# Reading a nanobody interface on a bacterial acyl-CoA thioesterase

The target is a bacterial acyl-CoA thioesterase, or possibly one domain of it, from a class of enzymes that hydrolyse acyl-CoA into a free acid and coenzyme A. The site combines a hydrophobic patch on its helices with neighbouring strands and loops rich in glutamate.

Target sequence: MRRRVQYYETDRMGITHHSNYIRWFEEARIDFLREMGWGYDKLEEMGIMIPVTLVECKYKKSTTFADEVEITVEIEKFQGVRLCLNYQIKNDKEEVVCTGRSEHCFLNPQGKVLRLEREYPKFYQDLKKLEKEE

Starting nanobody: DVQLQASGGGSVQAGGSLRLSCVASQNLSRKYRLGWYRQVPGSQRERVALIFGKLINYAGSVEGRFTISRDNAKNSIYLQMNNLKPEDSAVYYCRAYYLRQYWGQGTQVTVSS

Predicted starting complex, target first:
Amino acid sequence: MRRRVQYYETDRMGITHHSNYIRWFEEARIDFLREMGWGYDKLEEMGIMIPVTLVECKYKKSTTFADEVEITVEIEKFQGVRLCLNYQIKNDKEEVVCTGRSEHCFLNPQGKVLRLEREYPKFYQDLKKLEKEE
Amino acid sequence: DVQLQASGGGSVQAGGSLRLSCVASQNLSRKYRLGWYRQVPGSQRERVALIFGKLINYAGSVEGRFTISRDNAKNSIYLQMNNLKPEDSAVYYCRAYYLRQYWGQGTQVTVSS
Repeated sequence: MRRRVQYYETDRMGITHHSNYIRWFEEARIDFLREMGWGYDKLEEMGIMIPVTLVECKYKKSTTFADEVEITVEIEKFQGVRLCLNYQIKNDKEEVVCTGRSEHCFLNPQGKVLRLEREYPKFYQDLKKLEKEE
Repeated sequence: DVQLQASGGGSVQAGGSLRLSCVASQNLSRKYRLGWYRQVPGSQRERVALIFGKLINYAGSVEGRFTISRDNAKNSIYLQMNNLKPEDSAVYYCRAYYLRQYWGQGTQVTVSS
């Protein structure tokens, strides 16, 4: 997913505030799943919520207003009840500016853990197909 | 750099079939997202079909009529388009994505009623 750093995303030092990289992970995650046929709007209509349980972010280079970045997402691991994603962000010079990782669970609207293999077998199988190969 | 060359477009009557081909300049590993997109003038480019690893998906408007496939020996991806409708008329683009996006040149598909 490609995006441009917005003016409101910079801090007093004139660089992207560190919290915005996590928001970019979310944007890229949603975009990735939509491209694979599983947009968050579709998932929510089906009664699937995917809350974040952990996020890690490693900052390597700064970005600033009007910089262009490419955010990439891959499924590190999927074991039915937990989804682990990896993120990488590069600038226009193809330099890595940030890397990250997130963990997610699957809940219904009542906050109970979903059994994807039983309740949503197509979604479960597609996530297995998208899992990074060893 | 990956170069993509799309071909196989043309004119066909509704209900007809076409097969699009896209040849890559190098072998594309399973880490590439490979797909076909289409665009009508004045609209955004839309996803038609995608292969990523073991996953294959289609836009709802073409599901059951279009089939995406790949041939690793020929560095090629294909789109078999059956039961074509006038609303399928567009410029079709192939795409390969890993870290950067690579697009083929468009190939025009025109479906007359």

Residues are numbered sequentially along each chain, without an antibody numbering scheme. All structures and effects described here are predictions from a model, and none has been checked by experiment.

At the start, the binder's CDR2 loop covers the target's Phe32, Met36 and Leu130, while the binder's Arg33 and Arg95 form salt bridges with the target's Glu35. CDR3 reaches toward the target's Glu70 and Glu94. Each mutant is made from, and compared with, the best design so far, called the template.

## CDR3 and CDR2 across the strands and helices

The binder's Leu99, in CDR3, only grazes the target's Glu70, Thr72, Gln88 and Lys90. What does the isomeric swap L99I do?

Prediction: the effect is positive, and L99I enters the template. Ile99 packs against the target's Glu70. Nearby, the binder's Tyr98 settles on Thr72, and its Tyr97 now contacts Asp31 and Glu35, although its Arg33 loses hold of the helix. Branching closer to the backbone may help position CDR3 against the target.

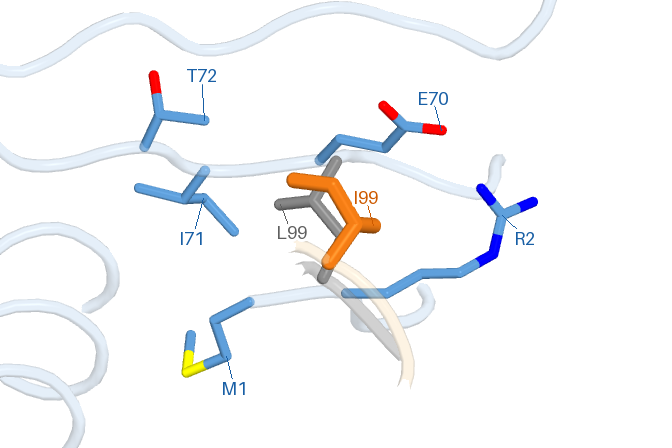
L99I near the target's Glu70 and Thr72, with the old binder laid onto the new pose, the old side chain in gray, the new in orange and target residues in blue. These views use one predicted model apiece and draw its polar contacts as dashes; a bond that most other predictions lack is treated as absent in the text.

In CDR2, the binder's Leu55 rests against the target's Met36, Asp126 and Leu130. How does L55Q, which introduces an amide, fare?

Prediction: a large loss. The mutant cannot be placed on the target with confidence, so its contacts are unknown. Polar glutamine is probably a poor partner for the methionine and leucine here.

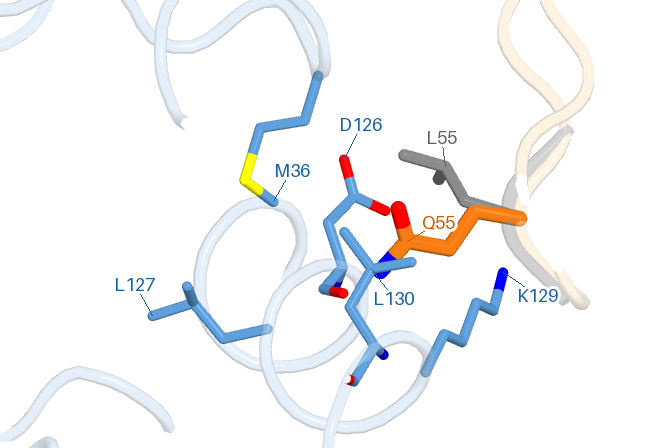
L55Q beside the target's Met36, Asp126 and Leu130, with the mutant laid onto the earlier design's pose.

The binder's Asn57, also in CDR2, lightly brushes the target's Met36, Lys122 and Asp126. What follows from making it hydrophobic with N57L?

Prediction: the effect is strongly negative. Leu57 does pack on Met36, and the binder's Arg33 returns to the helix, but the pose shifts and the binder's Tyr97 leaves the target's Asp31 and Glu35. In this template, the rearrangement may cost more than the new packing repays.

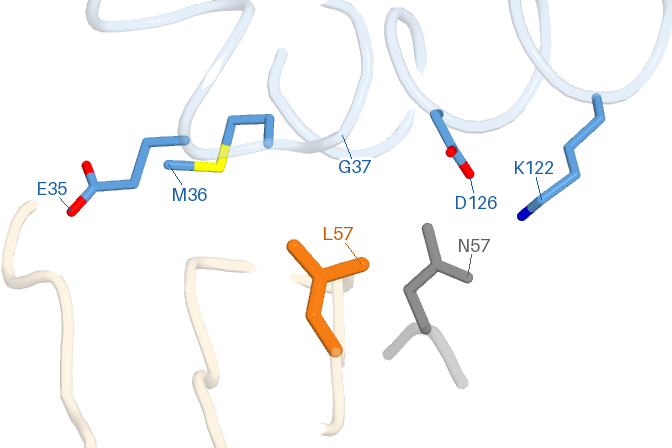
N57L near the target's Met36, Lys122 and Asp126.

Back in CDR3, the binder's Tyr98 lies against the target's Thr72. What happens with the smaller side chain of Y98N?

Prediction: this change brings a large loss. Asn98 makes no lasting contact with the target, suggesting that the broad ring supplies reach and packing surface that a short amide lacks.

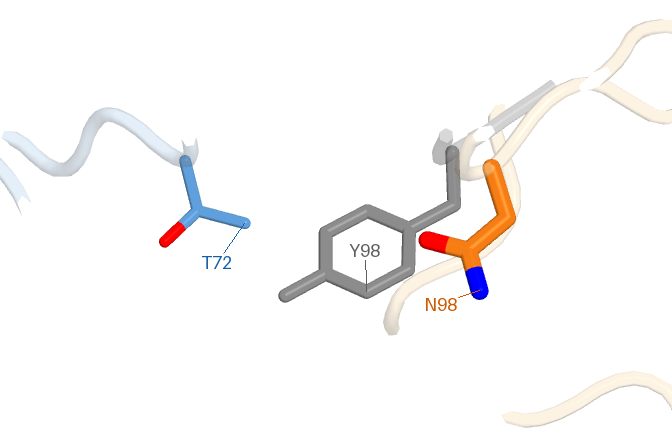
Y98N beside the target's Thr72.

The neighbouring Tyr97 of the binder hydrogen-bonds to the target's Asp31 and packs on Glu35. How does a different ring perform in Y97H?

Prediction: strongly negative, with no reliable binding pose. Histidine is shorter and may be unable to reproduce tyrosine's combination of packing and a distant hydrogen-bonding group.

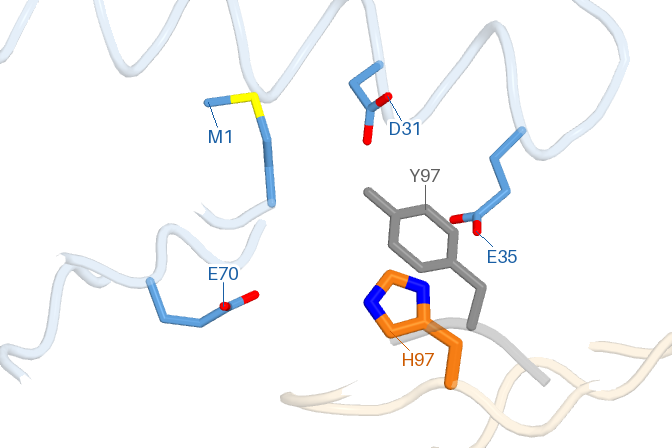
Y97H with the target's Met1, Asp31, Glu35 and Glu70.

## Around the target's Leu130 and Glu70

The binder's Gly53, in CDR2, has no persistent contact with the target. What comes of adding a long, positive side chain with G53R?

Prediction: a gain, and G53R joins the template. Arg53 forms a salt bridge with the target's Glu74 and packs on Leu130. The pose shifts: the binder's Lys54 makes a backbone hydrogen bond with Lys129, its Arg33 regains Phe32 and Glu35, and its Tyr97 and Tyr98 give up their previous contacts. Arginine probably suits this spot because its stem can cover a hydrophobic residue while its tip reaches an acid.

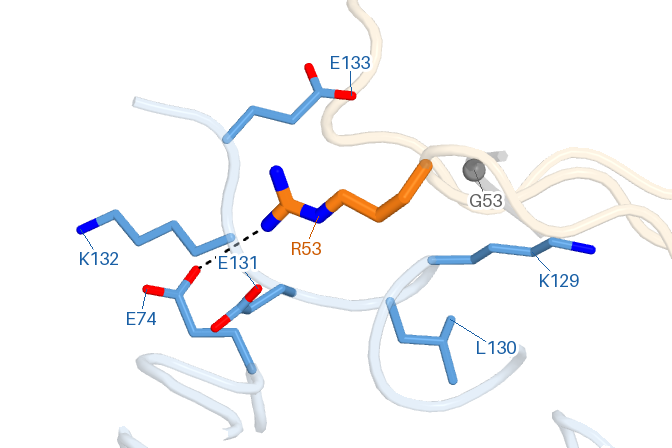
G53R near the target's Glu74, Leu130 and Lys132.

In this pose, the binder's Tyr97 hydrogen-bonds to the target's Met1 backbone and to Glu70, on which it also packs. What is the effect of the aliphatic replacement Y97L?

Prediction: the effect is negative. Leu97 scarcely reaches Glu70 and its side chain cannot form hydrogen bonds. A new bond from the binder's Arg33 to the target's Val73 backbone does not make up the difference. Together with the histidine mutant, this suggests that tyrosine's length and hydroxyl are useful here.

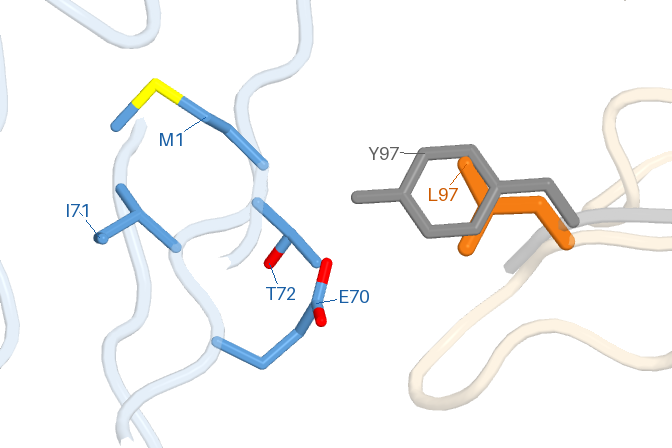
Y97L beside the target's Met1 and Glu70.

The binder's Phe52, in CDR2, sits on the target's Phe32, Met36 and Leu130. How does F52H, with a smaller and more polar ring, compare?

Prediction: the effect is positive, so the template takes on F52H. His52 packs on the same target residues. The contacts do not explain the gain, though they show that histidine can preserve the ring packing.

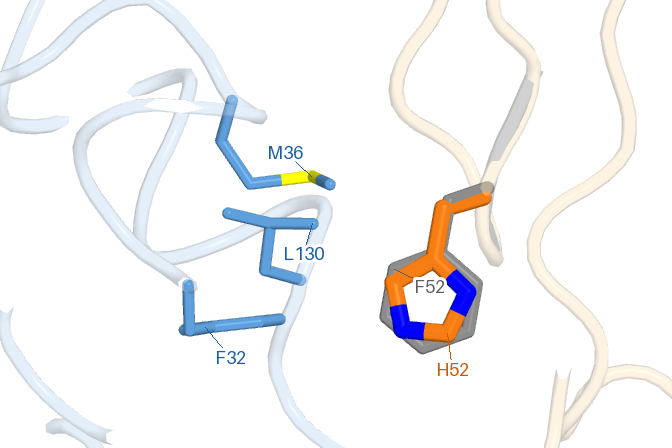
F52H against the target's Phe32, Met36 and Leu130.

## CDR1, CDR2 and the acidic border

In CDR1, the binder's Arg30 packs against the target's Glu133 and forms a salt bridge with it. What does R30Y do?

Prediction: essentially no change, and the template keeps arginine. Tyr30 has no steady partner on the target. The binder's Lys54 picks up Glu133, which may compensate, while its framework residue Tyr37 loses a hydrogen bond to the target's Glu35.

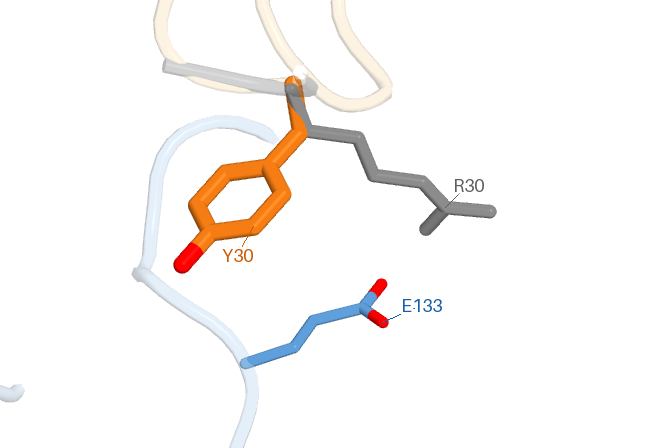
R30Y near the target's Glu133.

The binder's His52 covers the target's Phe32, Met36 and Leu130. What happens when H52D places a carboxylate there?

Prediction: a large loss results. Asp52 still touches Met36 and Leu130 but misses Phe32, and the binder's Arg53 comes away from the target's Lys132. Both phenylalanine and histidine span this patch, so the likely problems are the missing ring and a negative charge against hydrophobic surface.

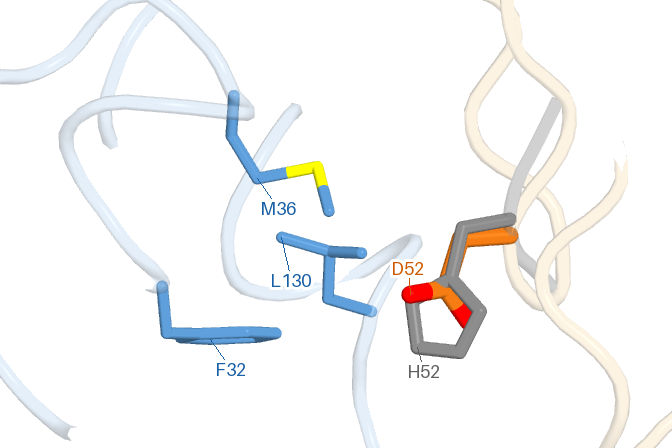
H52D beside the target's Phe32, Met36 and Leu130.

The binder's Leu55 now packs among the target's Met36, Asp126, Lys129 and Leu130. How does the bulkier L55W fare?

Prediction: negative. Trp55 touches the same residues and the binder's Ile99 gains packing on Glu70, but the binder's Tyr37 and Asn57 lose hydrogen bonds and its Tyr97 loses packing. The large ring may disturb how the nanobody sits. With glutamine also disfavoured, this position seems to prefer a hydrophobic side chain of moderate size.

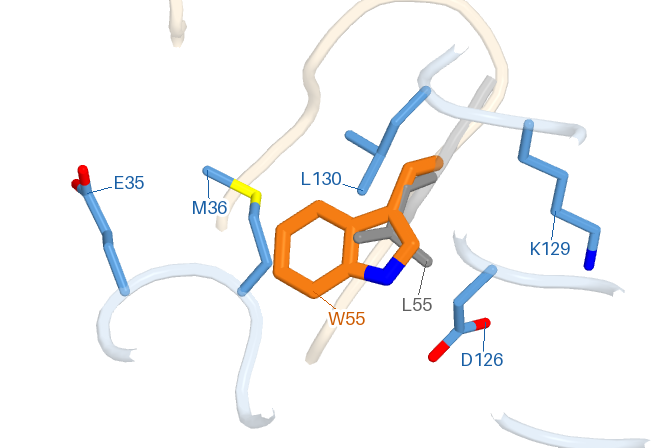
L55W among the target's Met36, Asp126, Lys129 and Leu130.

The binder's Arg53 pairs with the target's Glu74 and lies along Leu130 and Lys132. What follows from the shorter, neutral R53N?

Prediction: the effect is strongly negative. Asn53 packs on Leu130 and hydrogen-bonds to its backbone, but reaches neither Glu74 nor Lys132. A local hydrogen bond is apparently no substitute for arginine's length and charge.

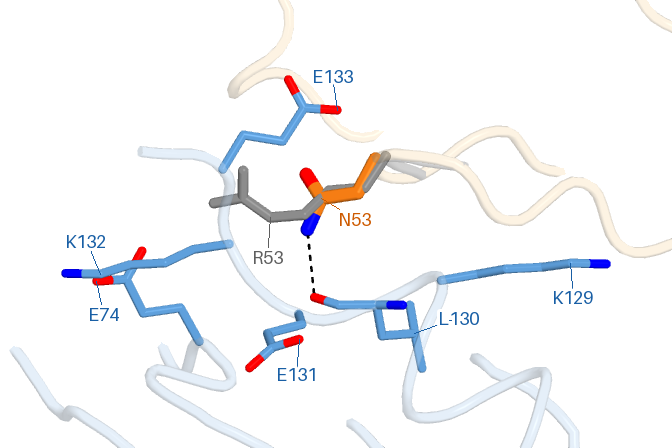
R53N near the target's Glu74, Leu130 and Lys132.

At the base of CDR3, the binder's Arg95 forms a salt bridge with the target's Glu35. What is the result of R95M, which keeps a long side chain without the charge?

Prediction: a loss. Met95 makes no stable contact with the target, and the binder's Arg33 stops packing on Phe32. The charge pair probably helps hold this part of the nanobody against the helix.

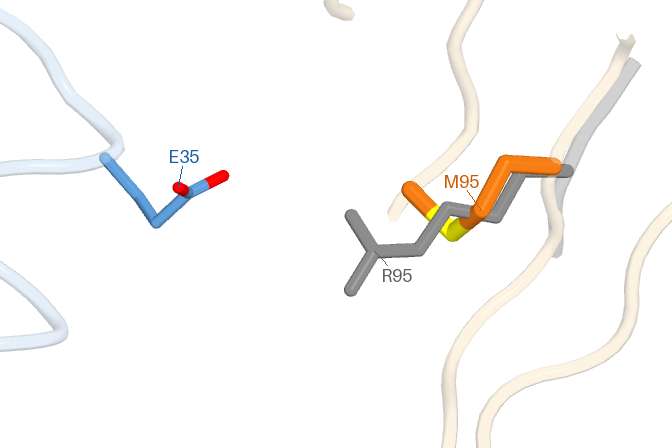
R95M beside the target's Glu35.

The binder's Arg30 still packs and pairs with the target's Glu133. How does R30H compare?

Prediction: the effect is about neutral, and the template stays as it is. His30 does not engage the target steadily. As with tyrosine, the binder's Lys54 takes over Glu133. The binder's Tyr37 and Leu50 lose contact with the target's Glu35 at no evident net cost.

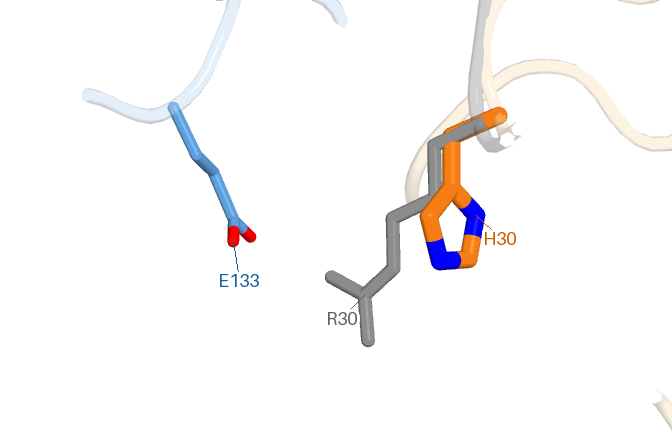
R30H near the target's Glu133.

## The target's Met36 and C-terminal loop

In the present template, the binder's Asn57 hydrogen-bonds to the backbone of the target's Met36. What does N57L do in this setting?

Prediction: here it gives a gain, and N57L is carried forward. Leu57 packs on Met36. The binder's Arg33 adds packing on the target's Glu35, while its Tyr37 and Leu50 release that residue.

The same change gives a large predicted loss in the earlier template, where it shifts the pose. With Arg53 and His52 in place, the pose holds, perhaps allowing the hydrophobic contact to pay off. These mutants do not separate which of the two intervening changes makes the difference.

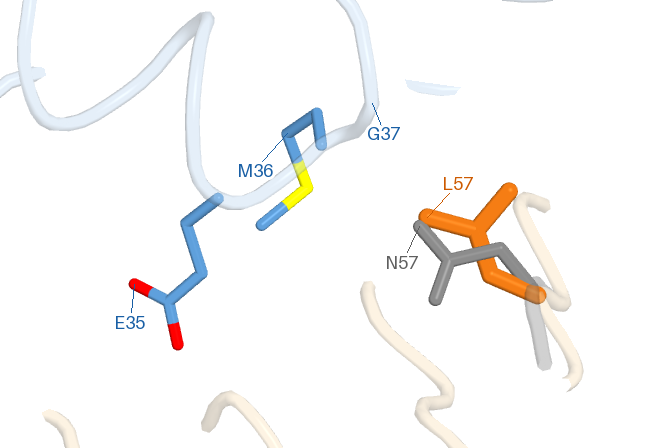
N57L beside the target's Glu35, Met36 and Gly37.

The binder's Arg30 retains its salt bridge to the target's Glu133. What is the effect of a small polar residue in R30S?

Prediction: no appreciable difference, so the template is unchanged. Ser30 lacks a lasting contact, and this time no other residue steps in. The salt bridge may simply contribute little, as is common for charge pairs exposed to water.

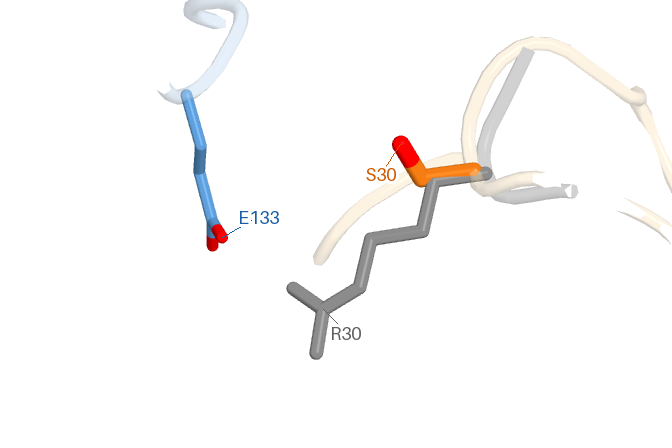
R30S near the target's Glu133.

The binder's Arg53 continues to contact the target's Glu74, Leu130 and Lys132. What happens when R53G restores the starting glycine?

Prediction: the loss is large. Gly53 only skims the target's Lys129, and the binder's Arg33 loses packing on Glu35. The binder's Ile99 and Arg100 gain contacts with Lys90 and Glu94, respectively, but its Asp1 also approaches the like-charged Glu94. As with asparagine, the probable cause is losing arginine's reach and charge.

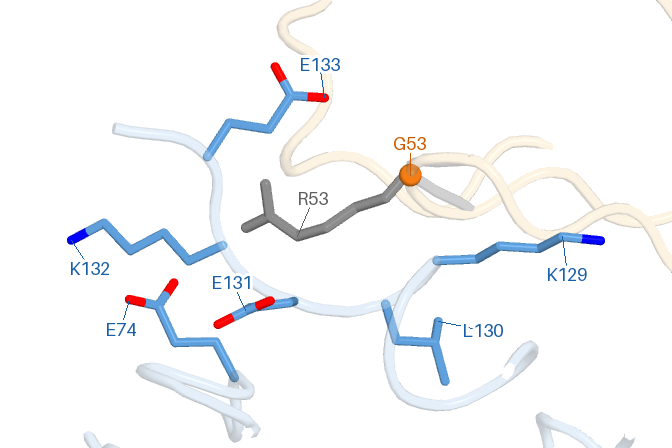
R53G near the target's Glu74, Lys129, Leu130 and Lys132.

What about R30G, which removes the binder side chain that pairs with the target's Glu133?

Prediction: the outcome is much the same as for the template, which is retained. Gly30 makes no consistent contact. Since tyrosine, histidine, serine and glycine are all tolerated, this salt bridge appears dispensable.

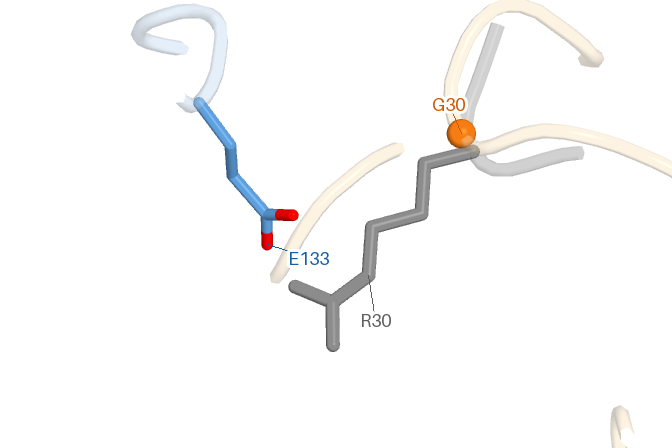
R30G near the target's Glu133.

## What this target wants from a binder

The best design carries L99I+G53R+F52H+N57L. It shows a large predicted gain over the starting nanobody, and its interface is modelled with confidence.

Final nanobody: DVQLQASGGGSVQAGGSLRLSCVASQNLSRKYRLGWYRQVPGSQRERVALIHRKLILYAGSVEGRFTISRDNAKNSIYLQMNNLKPEDSAVYYCRAYYIRQYWGQGTQVTVSS

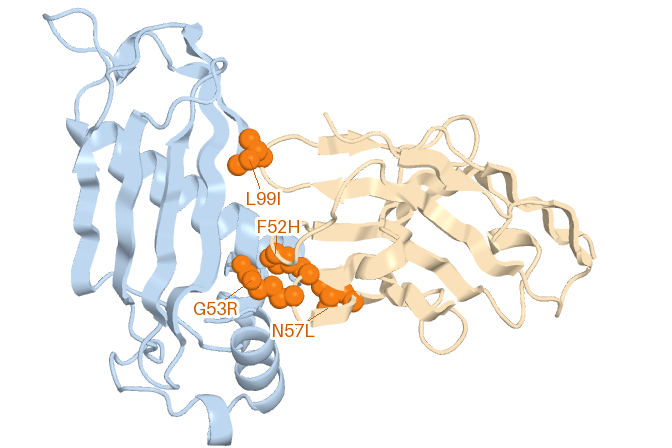
The whole final complex, with the target in pale blue, the binder in pale orange and the side chains that differ from the start as orange spheres.

The predictions favour a CDR2 that fits closely over the target's Phe32, Met36 and Leu130. That means a ring at binder position 52, with histidine preferred to phenylalanine, and a medium-sized hydrophobic residue such as leucine at 55. Leucine at 57 is favoured only in the template that already has His52 and Arg53.

Around that patch, they favour long, positive side chains: the binder's Arg53 reaching the target's Glu74, and its Arg95 meeting Glu35 alongside Arg33. On the strands, they favour the binder's Tyr97 for hydrogen bonds to Met1 and Glu70, its Tyr98 for packing on Thr72, and its Ile99 against Glu70. Binder position 30 accepts varied side chains despite its salt bridge.

The predictions argue against aspartate at binder position 52, short neutral residues at 53, glutamine or tryptophan at 55, removing the charge at 95, and the smaller replacements tried for the tyrosines at 97 and 98.